The starting design was an antibody Fv, a heavy and a light variable domain, modelled against the flagellum-specific ATP synthase of Escherichia. The target sequence may represent just one domain of that protein.

Target sequence: MTALISEQHYARVRTFKQLLSSFQRNRDLVSVGAYAKGSDPMLDKAIALWPQLEGYLQQGIFERADWEASLQGLERIFPTVS

Starting design: VH: QVQLVQSGAEVKKPGESVKVSCKASGYTITFLGIHWVRQAPGQGLEWMGWIDPYNGKTQYNEKFKGRVTITADKSTSTAYMELSSLRSEDTAVYYCARQLQGFDYWGQGTTVTVSS VL: DIQMTQSPSSLSASVGDRVTITCKASQNIKDQLAWYQQKPGKAPKLLISSADTLHSGVPSRFSGSGSGTDFTLTISSLQPEDFATYFCQQSRSKSTTFGQGTKVEIK

Co-folded model of the target and the binder:
Amino acid sequence: MTALISEQHYARVRTFKQLLSSFQRNRDLVSVGAYAKGSDPMLDKAIALWPQLEGYLQQGIFERADWEASLQGLERIFPTVS
Amino acid sequence: QVQLVQSGAEVKKPGESVKVSCKASGYTITFLGIHWVRQAPGQGLEWMGWIDPYNGKTQYNEKFKGRVTITADKSTSTAYMELSSLRSEDTAVYYCARQLQGFDYWGQGTTVTVSS
Amino acid sequence: DIQMTQSPSSLSASVGDRVTITCKASQNIKDQLAWYQQKPGKAPKLLISSADTLHSGVPSRFSGSGSGTDFTLTISSLQPEDFATYFCQQSRSKSTTFGQGTKVEIK
């Protein structure tokens, strides 16, 4: 039970970091408004989820050692884990 | 809650400069570009330029090139737009807005009045 | 620069009417078009991005369509709070531009 919850949490952390990285690499296109929707599936997802991702970053939960708050915050962003 | 809060109204004389501030809160300013748009009384929206607060890169509408300077201060989460050599036709409401998919958040606007 | 031309410049309509506003780009902008609503004394509000993507919190009576050069904003059943000025905006070029606006007034 605890090991399964930890695996799901790490998968969510990995997904969060992948989306954030995709967004940051393309930040200049997004910032100017030049990104064409449909060109990059990862970036499309990052942009669509951006309000939730930025809300999570704004709370500072990811940088804190509060395991339960981090787990709950990521579950709200990614309710399903593949 | 994302907010863009602008500085207060300004009254200026022709030939002076104005500098409008736009303070961002509720997100990290360096993730998204800040655009400036103005609206003269009874007129449409006119794009002035934008800045990438991460690296300071800017681009301006050719109409304002040479008179407009857009800057950002990462440490205070604040963008600025300065318009020099003011003319009466620069009387307008000046908005800042952030770009994600379109301009999803706008400042409340800053009225700049240029009169003799 | 890419010119954006809206039609009509103004219209009068009644509550419950279906309202259609068009926006024509001077060159192909794919789907890189946004629609905004502005009420007097207020900043514009984003309604639609990428030609047809409804922004979070915007009522479903608003819809957008089109690609290339011809775009449409539709309000399926006009409500009292929808009387405002509407702007389209292209973001295909580095120098983004707005249409001149369409004022929707009470008949």

Every structure described here, and every gain, loss or tie in binding, was computed rather than measured. Residues are numbered sequentially along each chain, not by an antibody numbering scheme.

The Fv sat across a group of target helices and an adjoining loop. The heavy chain covered the helices: heavy F31, L32 and L100 lay against a hydrophobic patch that included target F23, I47, W50 and L57, while heavy D52 and R98 formed salt bridges with target R27 and E54, respectively. The light chain met the loop running from target G33 to K37, largely through hydrogen bonds. This design served as the first lead, and each mutant was built on the current lead and compared with it.

## Mutant 1: heavy L32E

Consider heavy L32E, which was predicted to worsen binding greatly. The leucine, in CDR-H1, had rested against target F23. With glutamate there, the complex could not be modelled with confidence, so there were no reliable new contacts to read. A likely explanation is that a carboxylate pays heavily to shed its water, and a phenyl ring offers little in return. The mutation was dropped.

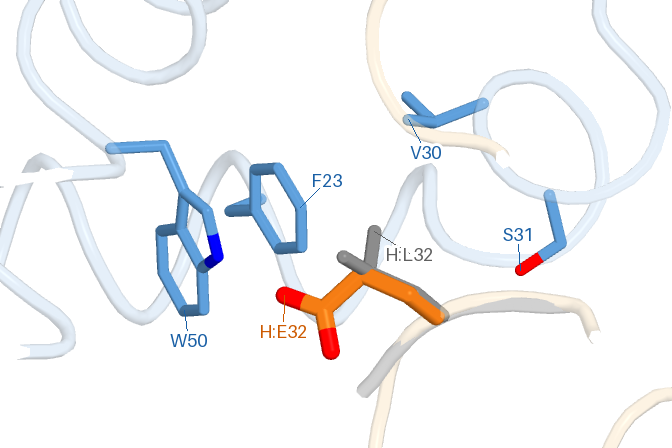
Heavy L32E is overlaid on the lead's pose near target F23, V30, S31 and W50, with the old side chain in gray, the new one in orange and target residues in blue. These views use one predicted model apiece and draw its polar contacts as dashes; the text goes by what most predictions agree on, which may be fewer bonds.

## Mutant 2: light D31E

Light D31E, compared with the current lead, was predicted to preserve affinity. The aspartate, in CDR-L1, had only grazed target K37. The longer glutamate reached target A36 and hydrogen-bonded to the backbone of K37, while heavy T28 picked up hydrogen bonds to target E54 and Q58. These additions brought no clear benefit, perhaps because exposed polar groups merely exchanged water for protein partners. The lead was unchanged.

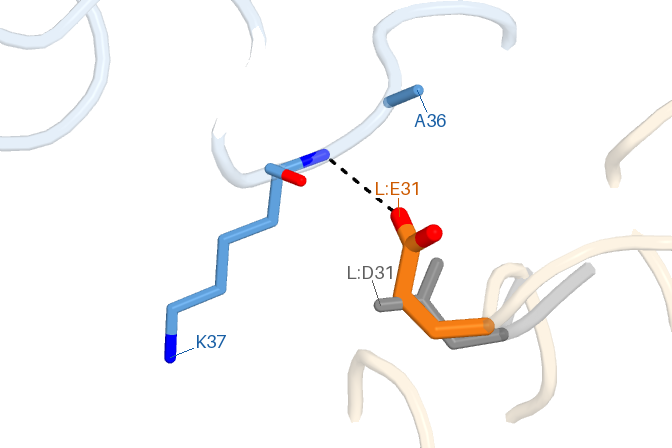
Light D31E is shown beside target A36 and K37.

## Mutant 3: heavy Y54D

I'd call heavy Y54D a loser for predicted binding. The CDR-H2 tyrosine had lain against target R27, and the aspartate kept that contact while adding a salt bridge. Heavy T28 and T30 gained backbone hydrogen bonds, although heavy F31 lost touch with target Q24.

The contacts alone did not explain the decline. One possibility is that R27, already paired with heavy D52, had little use for another acid, especially with the acidic target D28 next door. The tyrosine stayed.

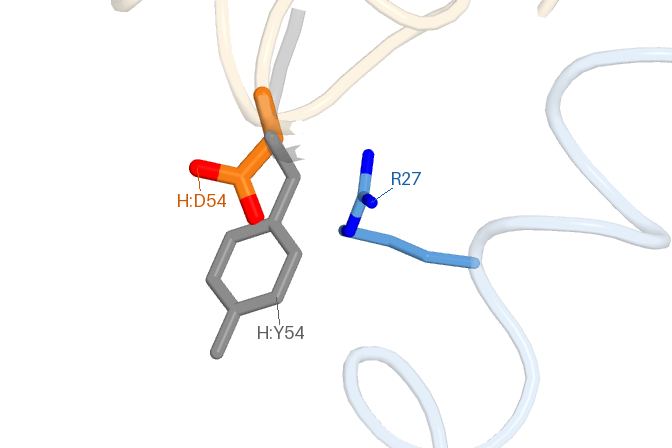
Heavy Y54D is shown with target R27.

## Mutant 4: light Q32N

With light Q32N in place, the target was predicted to be engaged better than by the current lead. The CDR-L1 glutamine had hydrogen-bonded to the backbone of target G33 and A34 and touched A36. Asparagine, the same amide on a shorter stalk, instead sat against A34 and bonded to the backbone of target Y35.

Its neighbours gained too. Light D31 and R92 found the backbone of target K37 and A34, respectively, and light D52 formed a salt bridge with K37. Heavy H35 and L100 gave up contacts with target V32 and I47, but the shorter side chain seems to have let the light chain fit the loop more closely. This mutant became the lead.

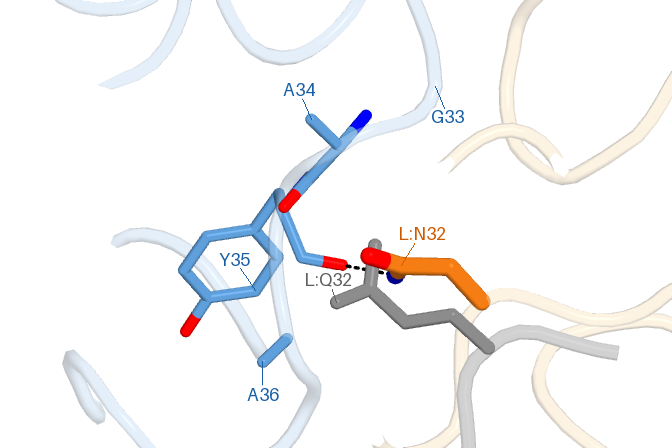
Light Q32N is shown along target G33, A34, Y35 and A36.

## Mutant 5: heavy N55P

Consider heavy N55P, which lowered predicted binding. Both asparagine and proline made only marginal contact with target R27. Elsewhere, heavy T30 gained a backbone hydrogen bond to R27 and heavy L100 regained target I47, but heavy G33 lost its backbone bond to target S31. Proline restricts the backbone and lacks an amide hydrogen, so it may have strained CDR-H2 and disturbed the adjacent loop. It was not kept.

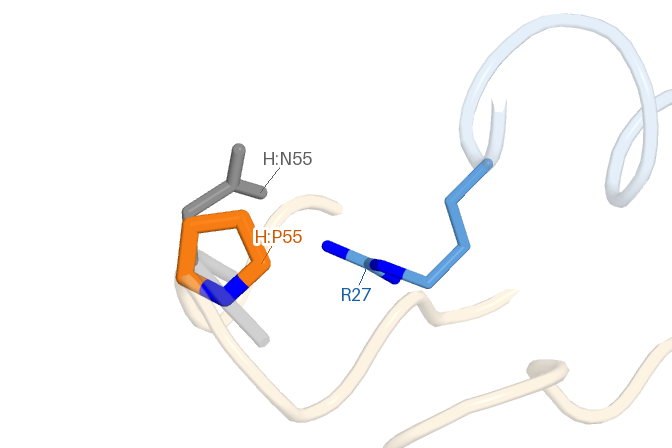
Heavy N55P is shown near target R27.

## Mutant 6: heavy G33Y

Heavy G33Y, compared with the current lead, was predicted to enhance affinity. The CDR-H1 glycine had offered just a backbone hydrogen bond to target S31. Tyrosine retained it, lay across target D28, S31 and V32, and hydrogen-bonded to D28.

Heavy T30 also gained a backbone bond to target R27, while heavy W50 and Y54 lost their close contacts with target S31 and R27, respectively. The tyrosine probably filled underused space, its ring covering the helix and its hydroxyl suiting the nearby acid. It was carried forward.

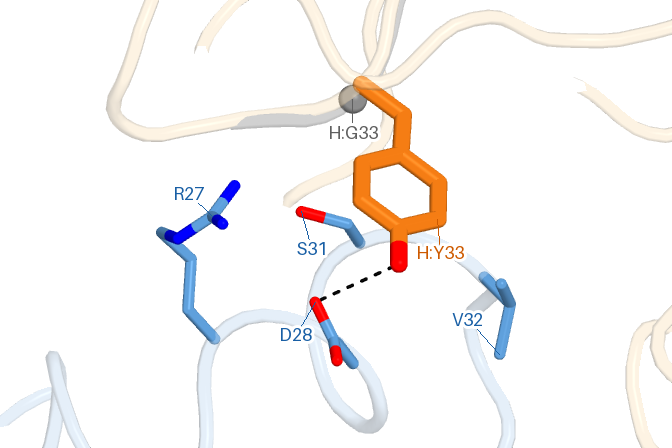
Heavy G33Y is shown against target R27, D28, S31 and V32.

## Mutant 7: light S50N

I'd call light S50N neutral for predicted binding. The CDR-L2 serine had touched target K37. Asparagine did the same and added a hydrogen bond to the backbone of target Y35, which apparently did no more than repay the cost of accommodating a larger polar group. The serine remained.

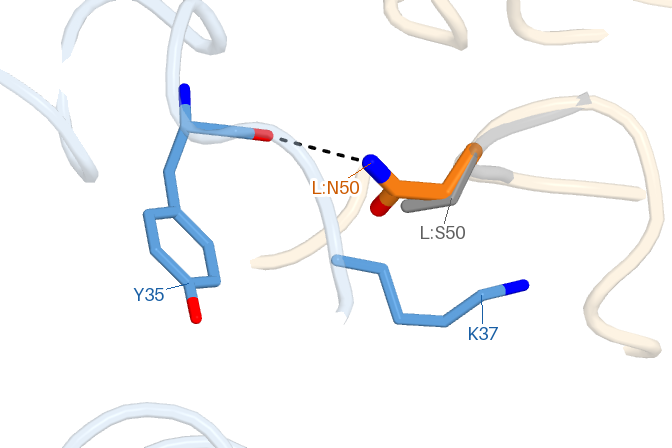
Light S50N is shown with target Y35 and K37.

## Mutant 8: heavy F31Y, Y54K and Q101M

With heavy F31Y, Y54K and Q101M in place, modelled binding was better than for the current lead. At heavy position 31, tyrosine met the same target W50, E54 and L57 as phenylalanine had. Heavy K54 lay against target R27, which the tyrosine had by then only brushed, though this brought like charges close together.

The biggest change in contacts was in CDR-H3. Heavy Q101 had rested on target I47, whereas methionine also reached target V30, G33 and Y35 and made a backbone-to-backbone hydrogen bond with V30. Light D31 lost contact with target A36. A flexible, nonpolar side chain plausibly suited this largely hydrophobic niche, but no mutant isolated its effect. The three mutations entered the lead together.

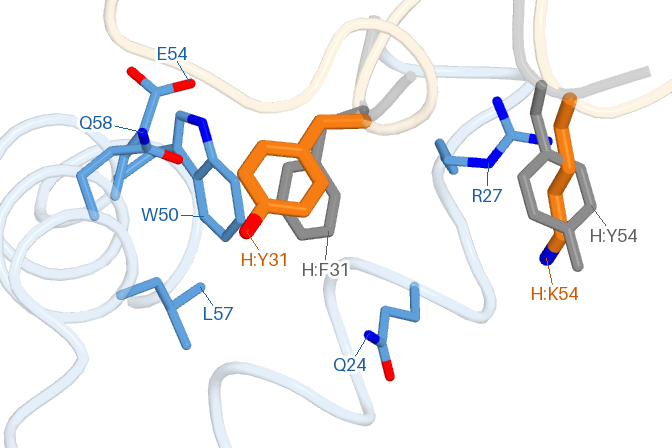
Heavy F31Y and Y54K are shown with target Q24, R27, W50, E54, L57 and Q58.

## Mutant 9: heavy Y33T and Q99H, light T53W

Consider heavy Y33T and Q99H with light T53W, which together sharply reduced predicted binding. Heavy T33 still touched and hydrogen-bonded to target S31 but lacked the tyrosine's reach to D28 and V32. In CDR-H3, heavy H99 kept the glutamine's contacts with S31 and V32 and added a bond to the S31 backbone, while heavy H35 lost its own. In CDR-L2, light W53 traded the threonine's hydrogen bond to target K37 for packing against K37 and I47.

Light D31 gained a salt bridge with K37, and heavy Y31 lost contact with target E54. Removing the ring at heavy position 33 was a reasonable suspect, but the blame could not be apportioned. None of these mutations was kept.

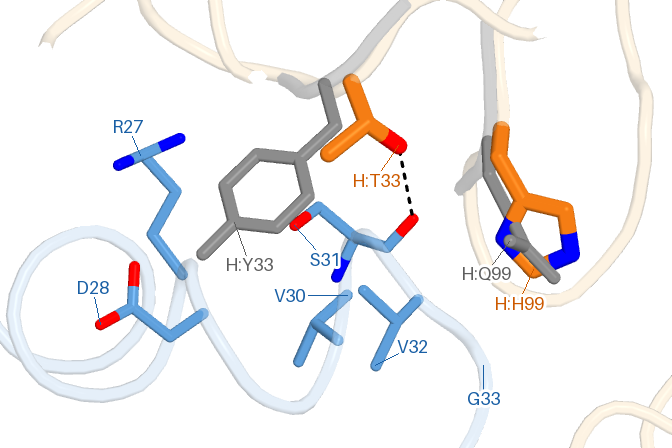
Heavy Y33T and Q99H are shown with target R27, D28, V30, S31, V32 and G33.

## Mutant 10: heavy Y31L

Heavy Y31L, compared with the current lead, was expected to leave affinity about the same. The tyrosine had spanned target W50, E54 and L57. Leucine retained only W50 and gained a backbone hydrogen bond to target R27. This suggested that hydrophobic contact with W50 mattered more here than an aromatic ring as such. The lead kept its tyrosine.

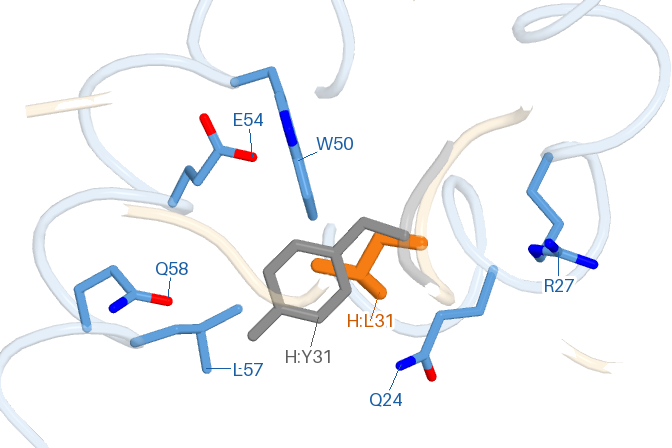
Heavy Y31L is shown among target Q24, R27, W50, E54, L57 and Q58.

## Mutant 11: light S50T

I'd call light S50T a tie in predicted binding. Threonine maintained the serine's contact with target K37 and added a hydrogen bond to it. As with asparagine at this position, the extra bond made little difference, possibly because the loop already had several polar partners. The lead stood.

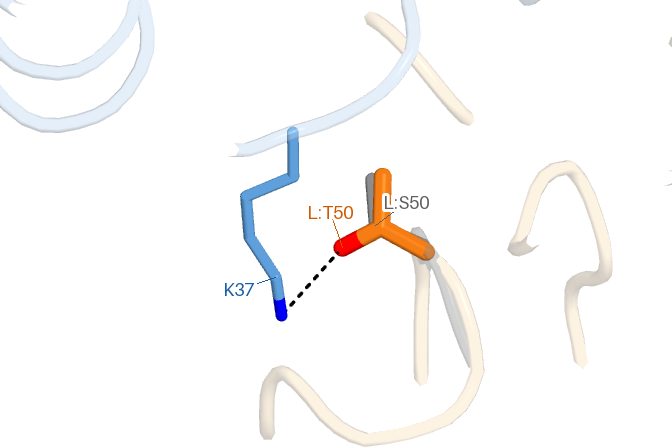
Light S50T is shown next to target K37.

## Mutant 12: heavy Y33A and K54Y, light D31E

With heavy Y33A, heavy K54Y and light D31E in place, the target was predicted to be engaged far worse than by the current lead. Alanine touched only target S31, giving up the tyrosine's hydrogen bonds and its coverage of D28 and V32. Heavy Y54 lay against target R27 without the lysine's like charge. Light E31 lost the aspartate's bond to the backbone of target K37 and found no stable replacement.

Heavy W50 regained target S31 and heavy K57 paired with target D28, but heavy Y31, L32 and Q99 lost contacts with target E54, S31 and V32, respectively. Both chains had thus loosened their grip, and this mutant alone could not show which loss mattered most. It was discarded.

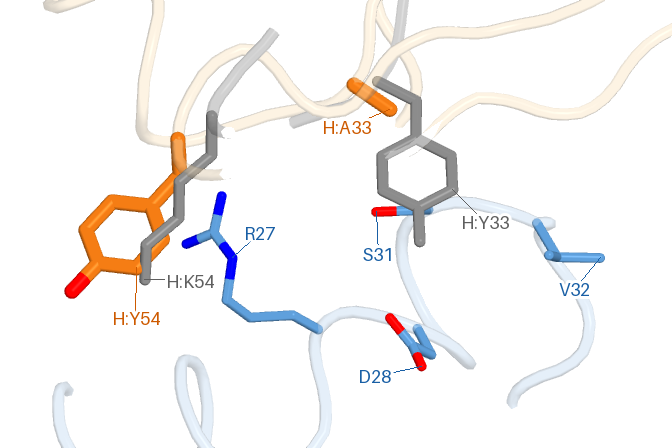
Heavy Y33A and K54Y are shown with target R27, D28, S31 and V32.

## Mutant 13: light T53N

Consider light T53N, which left predicted binding essentially alone. Asparagine hydrogen-bonded to target K37 just as threonine had, and light S50 gained a backbone bond to the same lysine. Either small polar side chain seemed able to do this job, and the threonine stayed.

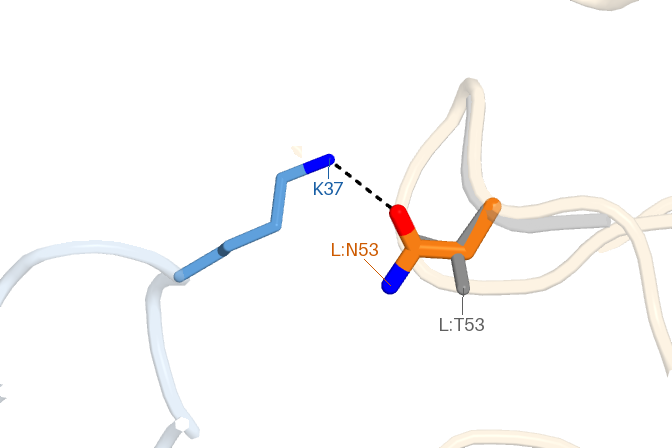
Light T53N is shown with target K37.

## Mutant 14: heavy L32E

Heavy L32E, compared with the current lead, was predicted to reduce affinity severely. The leucine now touched target S31 as well as F23, and glutamate once more left the complex without a trustworthy pose. The gains made elsewhere apparently could not offset a charge at this hydrophobic contact. The leucine was retained.

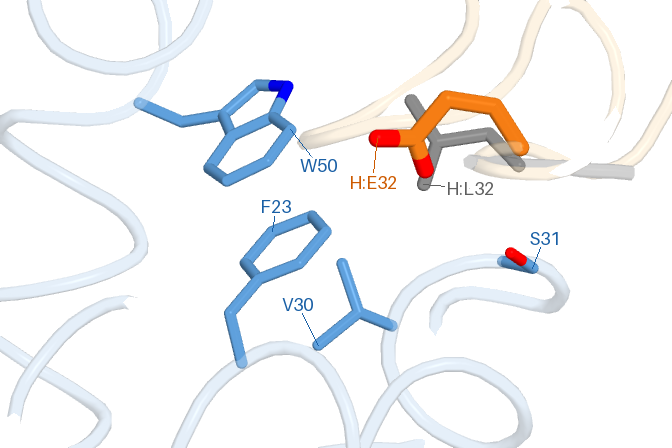
Heavy L32E is overlaid on the lead's pose near target F23, V30, S31 and W50.

## Mutant 15: heavy Y33A

I'd call heavy Y33A a loser for predicted binding. Of the tyrosine's hydrogen bonds and its contacts with target D28, S31 and V32, only a contact with S31 survived. The neighbours shifted as in mutant 12, and the salt bridge from heavy K57 to target D28 again failed to compensate.

Isolating the mutation supported the idea that the tyrosine anchored this region. The decline was smaller than in mutant 12, suggesting that heavy K54Y, light D31E or both had added to the damage there, even though D31E had been neutral in the starting design. The lead was unchanged.

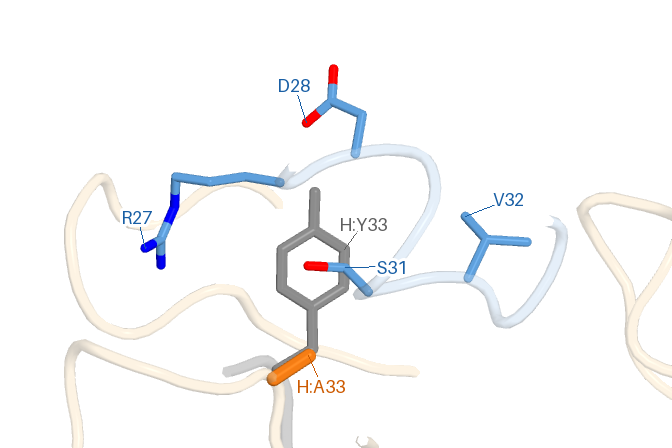
Heavy Y33A is shown with target R27, D28, S31 and V32.

## The resulting design

The best design was mutant 8, which carried heavy F31Y, G33Y, Y54K and Q101M together with light Q32N. It was predicted to bind far better than the starting design, and its interface was modelled with confidence.

Final design: VH: QVQLVQSGAEVKKPGESVKVSCKASGYTITYLYIHWVRQAPGQGLEWMGWIDPKNGKTQYNEKFKGRVTITADKSTSTAYMELSSLRSEDTAVYYCARQLMGFDYWGQGTTVTVSS VL: DIQMTQSPSSLSASVGDRVTITCKASQNIKDNLAWYQQKPGKAPKLLISSADTLHSGVPSRFSGSGSGTDFTLTISSLQPEDFATYFCQQSRSKSTTFGQGTKVEIK

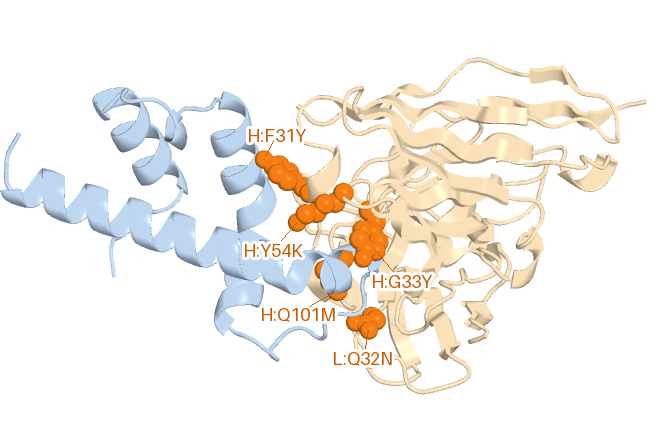
The whole final complex is shown with the target in pale blue, the binder in pale orange and the side chains that differ from the start as orange spheres.

## What this target wants from a binder

On the helices, the predictions favored nonpolar coverage: leucine at heavy 32 against target F23, and an aromatic residue or leucine at heavy 31 against target W50. They favored tyrosine at heavy 33, covering target S31 and V32 and hydrogen-bonding to D28. Methionine at heavy 101 fitted among target V30, Y35 and I47, though it was only tested alongside other mutations. Heavy L100 and the salt bridges from heavy D52 and R98 to target R27 and E54 were present at both start and finish, but were never tested by mutation.

Along the target loop from G33 to K37, the predictions favored short polar side chains that meet the backbone, above all asparagine at light 32. Light 50 and 53 tolerated small polar alternatives without gaining from them.

The predictions disfavored glutamate at heavy 32, a small residue at heavy 33, aspartate at heavy 54 and proline at heavy 55. An added hydrogen bond or salt bridge was often not enough, and the favored changes appeared to be those that also improved the fit.